# Substitutions in a nanobody directed at a MaoC-like domain-containing protein

The starting design is a 115-residue nanobody (VHH) modelled against a MaoC-like domain-containing protein from a Phycisphaeraceae bacterium. All structures and changes in binding described here come from computation, not from experiment.

Target sequence: MKKKAAVYRYDEIDIGSVHSFTRTITHDDVLKFAELSGDLNPLHLSEVFGRSSQFGKNVVHGMLTASLFSTLLGMYCPGEKCLYLGQTLQFKMPLFYEETVKVKGTVVNKVDALNILTMKTEIFRDKDLIVSGEAQIQLID

Starting nanobody: QVQLQESGGGLVQAGGSLRLSCAASGSPLSLYFTTWYRQAPGKQREWVATMSTGGTTAYASSVEGRFTLSRDNAKNTVYLQMNSLKPEDTAVYYCNLLRSSAEYWGQGTQVTVSS

Predicted structure:
């Protein structure tokens, strides 16, 4: 787990730059997210329900998986000096307990007049795209 | 070792009420997500209701508004109050405790709702 947020100025961030990290999402993480969010849907929590579902087992909350984009932006790039303005999300595939994902951000656009970045944000399990989306972030100095 | 004992099942007429109990020994119930399941003859076991460690509850649509979960930490017991019972509620009801490292099941209690 990254212990210190990165510190970037707007002009230090280039279009095309890539930032990534890996994270394993555990069963305990899912229980904590269910408690925090109130999303007790049995698809995520009940082995009995998960076994009879179209997935054959419990799935991680899509929003728990997507929450790792907050880590990407707040800790990796742009880091400390940013305001998270918006995030789109598409949930492409289910994720299961104890799976490791790679969270990847690519800077695809900058609006210099506003110090705004657009980042393509993706989460992979191996080569499979699990979550995709786009973030808009404003750097603050 | 955690052990669960369900009780409170029985025969009741449609429209009636029953209160099921799940008493635990060996660990505080407050450490676990508590779930009731039920299984009718010839059917798969189905989820009925869950209470989180913090007391938040969720219910299957088939029982929402009729069934209520509650927990008594001093007695280490969770309750399922079942009101406005229907024949389709007839099943063996199972109590389940869950945390990341452990899952425990009771042996079940029969509920039979006659018309």
């Amino acid at each position: 787990m990254k212990k210190k947020a990165a510190v970037y100025r707007y002009d230090e961030i280039d279009i095309g730059s890539v930032h990534s990290f890996t994270r394993t999402i555990t069963h305990d993480d899912v229980l904590k997210f269910a408690e925090l969010s109130g999303d007790l849907n049995p698809l995520h929590l009940s082995e009995v329900f998960g076994r009879s579902s179209q997935f054959g087992k419990n799935v991680v909350h899509g929003m728990l998986t997507a929450s790792l984009f907050s880590t990407l932006l707040g800790m990796y790039c742009p880091g400390e000096k940013c305001l998270y303005l918006g995030q789109t999300l598409q949930f492409k595939m289910p994720l299961f307990y104890e799976e490791t994902v790679k969270v990847k951000g690519t800077v695809v656009n900058k609006v210099d007049a506003l110090n705004i970045l657009t980042m393509k944000t993706e989460i992979f399990r191996d080569k499979d795209l699990i979550v995709s989306g786009e973030a808009q972030i404003q750097l603050i100095d | 070792q955690v052990q669960l004992q369900e009780s409170g099942g029985g025969l009741v007429q449609a429209g009636g009420s029953l209160r099921l109990s799940c008493a635990a020994s060996g660990s505080p119930l407050s450490l676990y997500f508590t779930t009731w399941y039920r299984q009718a003859p010839g059917k798969q076991r189905e989820w009925v209701a869950t209470m989180s460690t913090g007391g938040t509850t969720a219910y299957a649509s088939s029982v929402e508004g009729r069934f209520t979960l509650s927990r008594d930490n001093a007695k280490n017991t969770v309750y399922l109050q079942m009101n406005s019972l229907k024949p389709e509620d007839t099943a063996v009801y199972y109590c389940n405790l869950l945390r990341s490292s452990a899952e425990y099941w009771g042996q079940g209690t029969q509920v039979t709702v006659s018309s």

Numbering runs sequentially along each chain and follows no antibody scheme. The nanobody sits on a largely helical surface. Its CDR1 residue Phe33 rests on target Leu31, Ala34 and Leu45, while CDR2 hydrogen-bonds to target Glu35 and covers Leu40. CDR3 meets target His27 and Asp28, and the framework contacts target Pro42, Ser46 and Val48.

Each mutant is made from and compared with the template, the best design up to that point.

## Mutant 1

Substituting Ala58 to Phe in CDR2 gives a mutant that underperforms in silico. The alanine packs against target Leu40, whereas the phenylalanine lies on target Leu45 and Ser46 in a different pose. The ring may not fit the original arrangement.

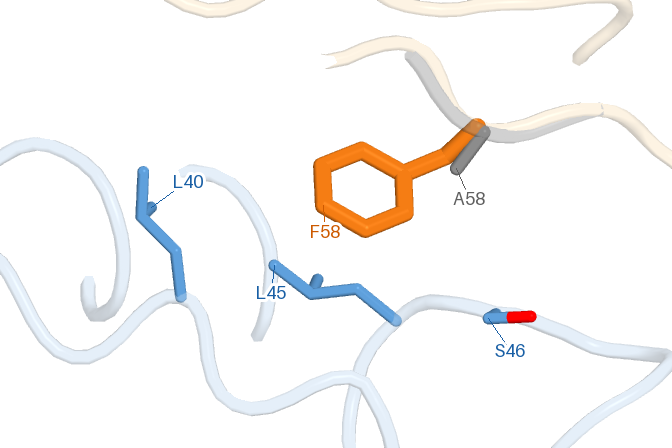
Ala58 to Phe near target Leu40, Leu45 and Ser46, with the old binder laid onto the new pose (old side chain gray, new one orange, target residues blue). The close-ups each come from a single predicted structure, whose polar contacts are dashed; the text counts only contacts that most of the models share.

## Mutant 2

With Phe33 to Trp in CDR1, the design underperforms in silico by a wide margin. Phenylalanine fits against the nonpolar target residues Leu31, Ala34 and Leu45, but tryptophan yields no reliable placement. The larger indole may crowd this patch.

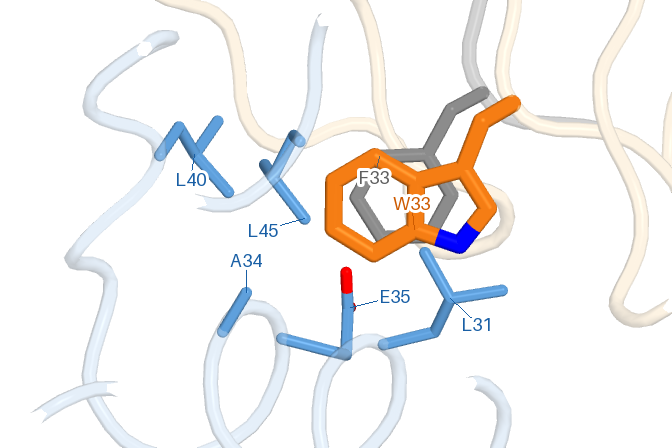
Phe33 to Trp, with target Leu31, Ala34, Glu35, Leu40 and Leu45.

## Mutant 3

Gly54 to Arg and Thr56 to Lys, both in CDR2, together outperform the template in silico. Arg54 keeps the backbone hydrogen bond to target Glu35, adding packing and a salt bridge with it. Lys56 trades the threonine's contact with target Leu40 for packing on Gly38 and a hydrogen bond to the Glu35 backbone. Binder Phe33 also reaches that glutamate.

Positive charge plausibly suits this acidic spot, although neither substitution can be credited alone. Both are carried forward.

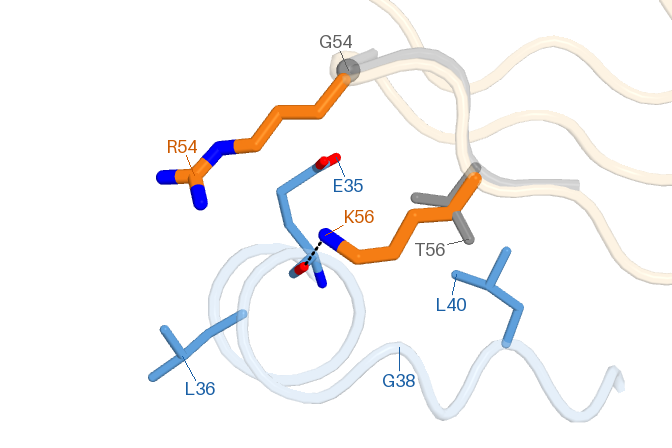
Gly54 to Arg and Thr56 to Lys, with target Glu35, Leu36, Gly38 and Leu40.

## Mutant 4

The CDR2 pair Thr57 to Ala and Ala58 to Pro underperforms heavily in silico. In the template, Thr57 grazes target Leu40 and Ala58 packs against it; the mutant cannot be positioned with confidence. Proline might distort the backbone, but the two effects are not separated.

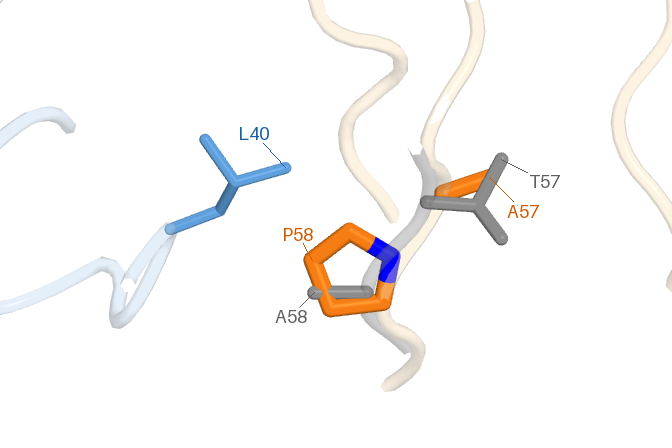
Thr57 to Ala and Ala58 to Pro, with target Leu40.

## Mutant 5

Ser52 to Gly in CDR2 markedly underperforms in silico. Serine hydrogen-bonds to target Glu35 and packs against Leu40, while glycine scarcely reaches either. Its small hydroxyl-bearing side chain appears to be an important anchor.

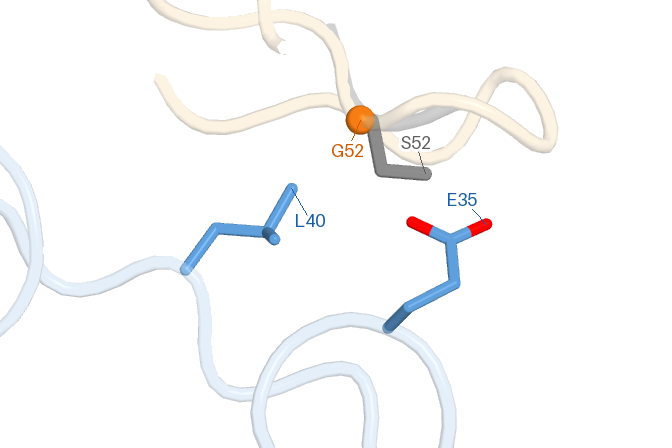
Ser52 to Gly, with target Glu35 and Leu40.

## Mutant 6

Changing Phe33 to Met in CDR1 produces a design that greatly underperforms in silico. The ring lies against target Leu31, Ala34, Glu35 and Leu45, and without it the pose is uncertain. Since tryptophan also fares poorly, phenylalanine's size and shape probably matter beyond its hydrophobicity.

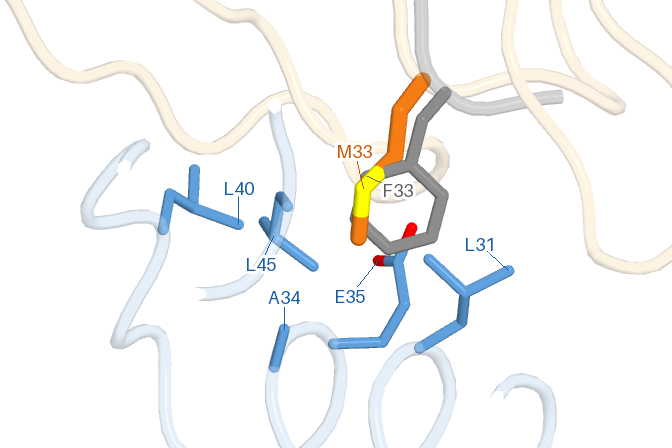
Phe33 to Met, with target Leu31, Ala34, Glu35, Leu40 and Leu45.

## Mutant 7

In CDR3, Ser100 to Tyr underperforms in silico. The template's serine both touches target Asp28 and hydrogen-bonds to it. Tyrosine retains only the packing, so the missing bond is a likely cost.

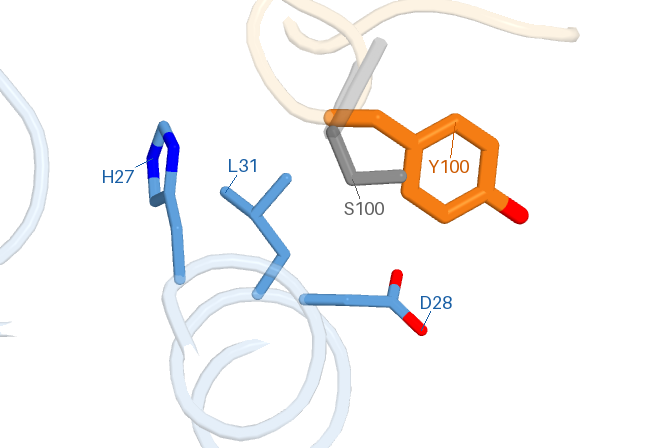
Ser100 to Tyr, with target His27, Asp28 and Leu31.

## Mutant 8

The CDR3 substitution Arg99 to Ser outperforms the template in silico. Arginine only brushes target Leu31, serine only brushes His27 and Leu31, and binder Phe33 loses its contact with target Glu35. These contacts do not explain the gain. Ser99 joins the template.

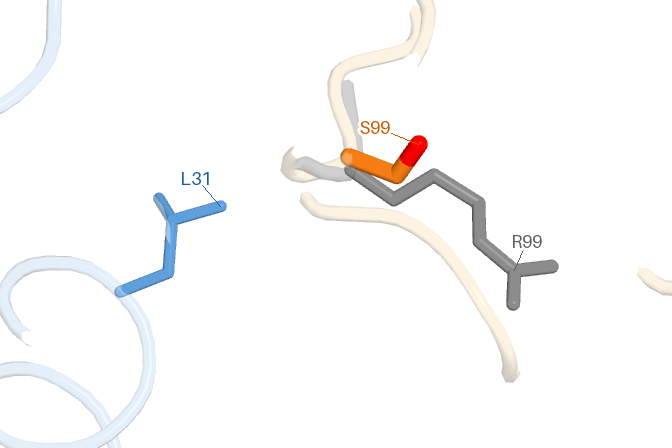
Arg99 to Ser, with target Leu31.

## Mutant 9

A mutant carrying Ser100 to His in CDR3 underperforms in silico. Histidine stays against target Asp28 but forms no hydrogen bond to it. Although polar, the ring may be too large to reproduce the serine's geometry.

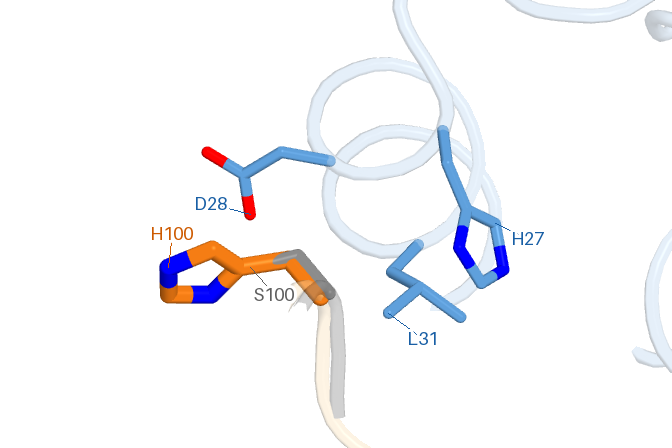
Ser100 to His, with target His27, Asp28 and Leu31.

## Mutant 10

Combining Ser52 to Gly in CDR2 with Ala102 to Ser in CDR3, this mutant underperforms sharply in silico. Position 52 again gives up its hydrogen bond to target Glu35 and its packing on Leu40, while position 102 has no persistent contact either way. Binder Phe33 regains target Glu35, but Arg54 stops packing on it and Lys56 leaves target Gly38. Mutant 5 points to the glycine as the likely cause.

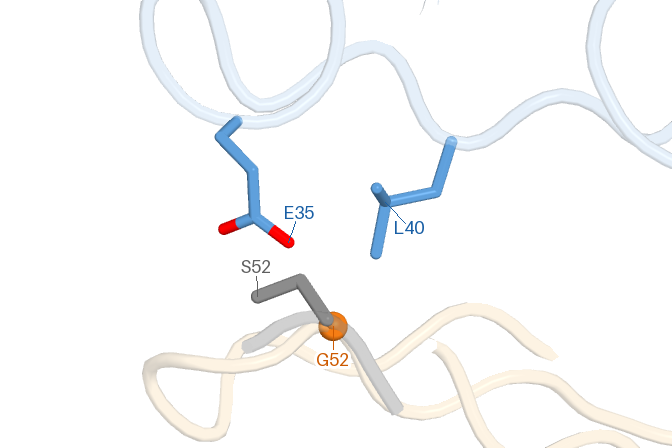
Ser52 to Gly, with target Glu35 and Leu40.

## Mutant 11

Made alone in the present template, Ser52 to Gly underperforms severely in silico. The hydrogen bond to target Glu35 and the packing on Leu40 dwindle to marginal contact. Glycine therefore suffices for a large predicted loss, with no change at position 102.

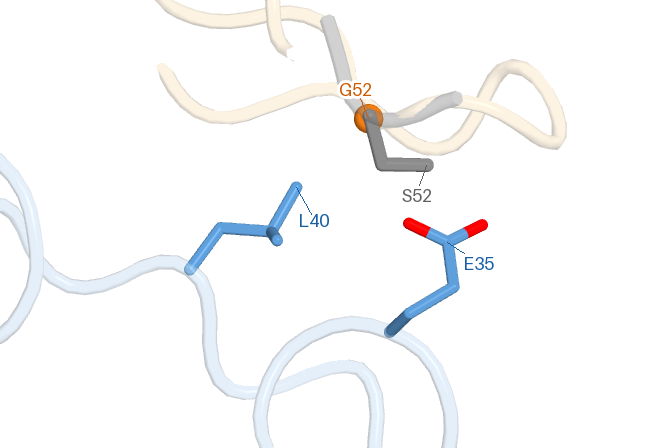
Ser52 to Gly, with target Glu35 and Leu40.

## Mutant 12

Ser100 to Trp in CDR3 underperforms substantially in silico. The indole rests on target Asp28 without the serine's hydrogen bond, and renewed contact between binder Phe33 and target Glu35 does not compensate. Bulk seems a poor exchange for that polar interaction.

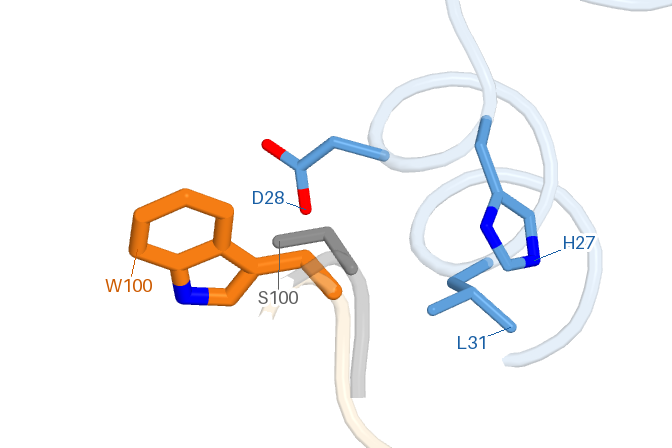
Ser100 to Trp, with target His27, Asp28 and Leu31.

## Mutant 13

Ser100 to Tyr, now beside Ser99, underperforms by a large margin in silico. Tyrosine again packs on target Asp28 without hydrogen-bonding to it, and binder Phe33 picks up target Glu35. The contacts leave unclear why the deficit exceeds that of mutant 7.

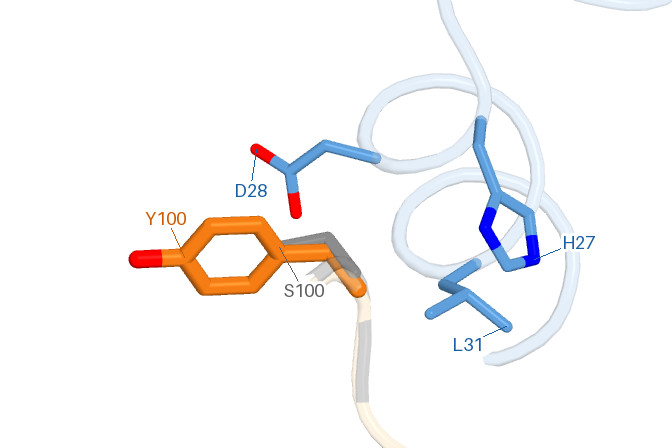
Ser100 to Tyr, with target His27, Asp28 and Leu31.

## Mutant 14

With Arg54 to Tyr in CDR2 and Ser99 to Thr in CDR3, the design underperforms in silico. Tyr54 preserves the backbone hydrogen bond and packing with target Glu35, and Thr99, like serine, only skims target His27 and Leu31. Removing positive charge near the glutamate may contribute, but the unchanged contacts implicate neither substitution.

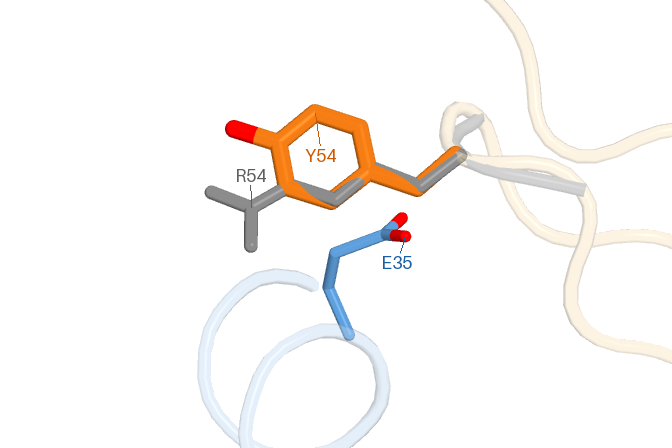
Arg54 to Tyr, with target Glu35.

## Mutant 15

The CDR3 mutant Ser100 to Ile falls well behind, strongly underperforming in silico. The serine's hydrogen bond and packing with target Asp28 give way to a complex with no dependable pose. A branched, nonpolar side chain is probably ill suited to this carboxylate.

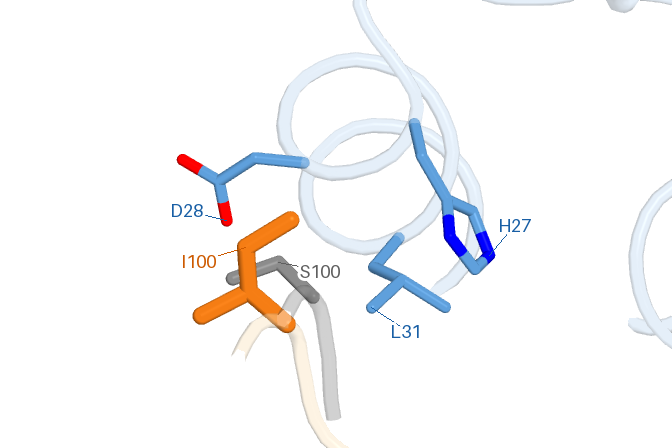
Ser100 to Ile, with target His27, Asp28 and Leu31.

## Mutant 16

Introduced into the present template, Ala58 to Phe in CDR2 outperforms it in silico. Where alanine packs on target Leu40 alone, the ring spans Glu35, Gly38 and Leu40, and the pose shifts. Binder Tyr37 loses its hydrogen bond to target Ser46 but gains Pro42 and Phe49. Binder Arg45 also meets target Phe49, while binder Phe33 leaves target Ala34 and Leu45.

The same substitution underperforms in mutant 1, where the ring lies elsewhere. Its value apparently depends on the intervening changes at positions 54, 56 and 99, though which ones is unresolved. Phe58 is retained.

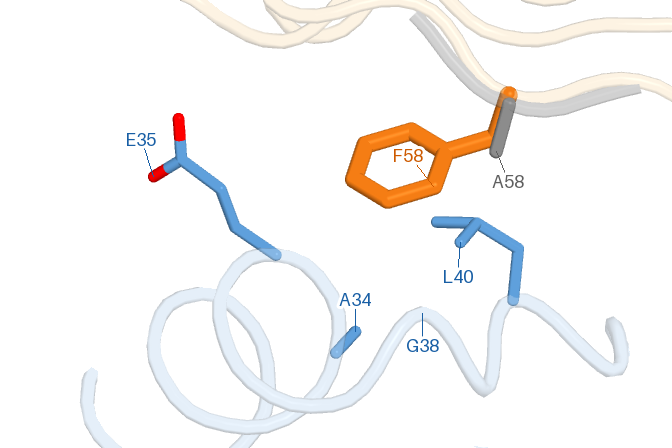
Ala58 to Phe, with the old binder laid onto the new pose, near target Ala34, Glu35, Gly38 and Leu40.

## Mutant 17

Leu29 to Ile in CDR1 with Ser100 to Asp in CDR3 roughly matches the template in silico. Neither residue at position 29 makes lasting target contact. In the shifted pose, Ser100 packs on target His27 and Asp28 and makes a backbone hydrogen bond to His27.

Aspartate preserves these contacts but puts negative charge close to target Asp28, while binder Lys56 regains its hydrogen bond to the target Glu35 backbone. Small effects may cancel. Neither substitution is kept.

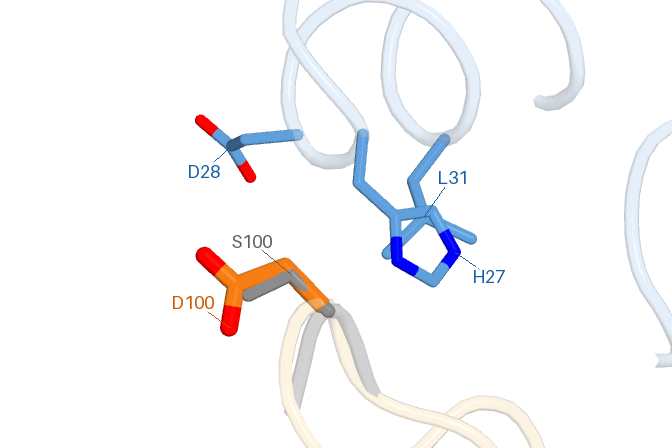
Ser100 to Asp, with target His27, Asp28 and Leu31.

## Final design

The best design is mutant 16, which carries Gly54 to Arg, Thr56 to Lys, Ala58 to Phe and Arg99 to Ser. It far outperforms the starting nanobody in silico, and its interface is predicted with confidence.

Final nanobody: QVQLQESGGGLVQAGGSLRLSCAASGSPLSLYFTTWYRQAPGKQREWVATMSTRGKTFYASSVEGRFTLSRDNAKNTVYLQMNSLKPEDTAVYYCNLLSSSAEYWGQGTQVTVSS

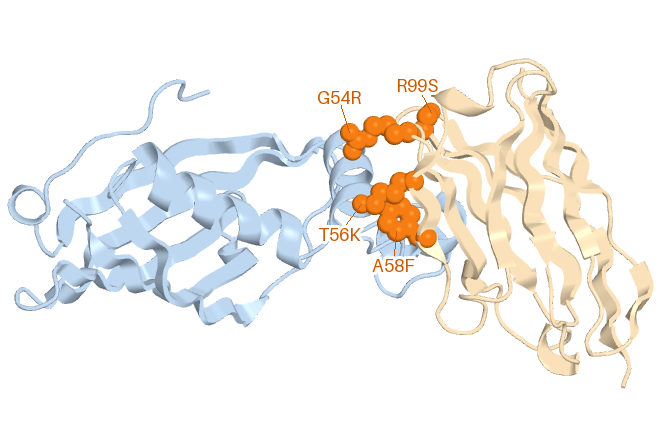
The whole final complex, with the target pale blue, the binder pale orange and the side chains that differ from the start as orange spheres.

## What the predictions favor

Around target Glu35, the predictions favor a small hydrogen-bond donor at binder position 52 and basic residues at 54 and 56, introduced as a pair. In the final model, Ser52 hydrogen-bonds to the glutamate and Arg54 forms a salt bridge with it.

The target's nonpolar surface takes well-fitted hydrophobic side chains. Binder Phe33 covers target Leu31 and Leu40, and binder Leu98 meets target Leu31 and Leu45. Phe58 adds coverage of target Gly38 and Leu40, but is favored only in the later template. Framework residues Tyr37, Arg45 and Trp105 gather on target Phe49, although they are not varied here.

Near target His27 and Asp28, the predictions favor serine at binder position 100, with aspartate apparently tolerated in the final pose. Serine is also preferred to arginine at 99, for reasons the contacts do not reveal. The changes to avoid are glycine at 52, tryptophan or methionine at 33, the Ala57–Pro58 pair, and aromatic or bulky nonpolar side chains at 100.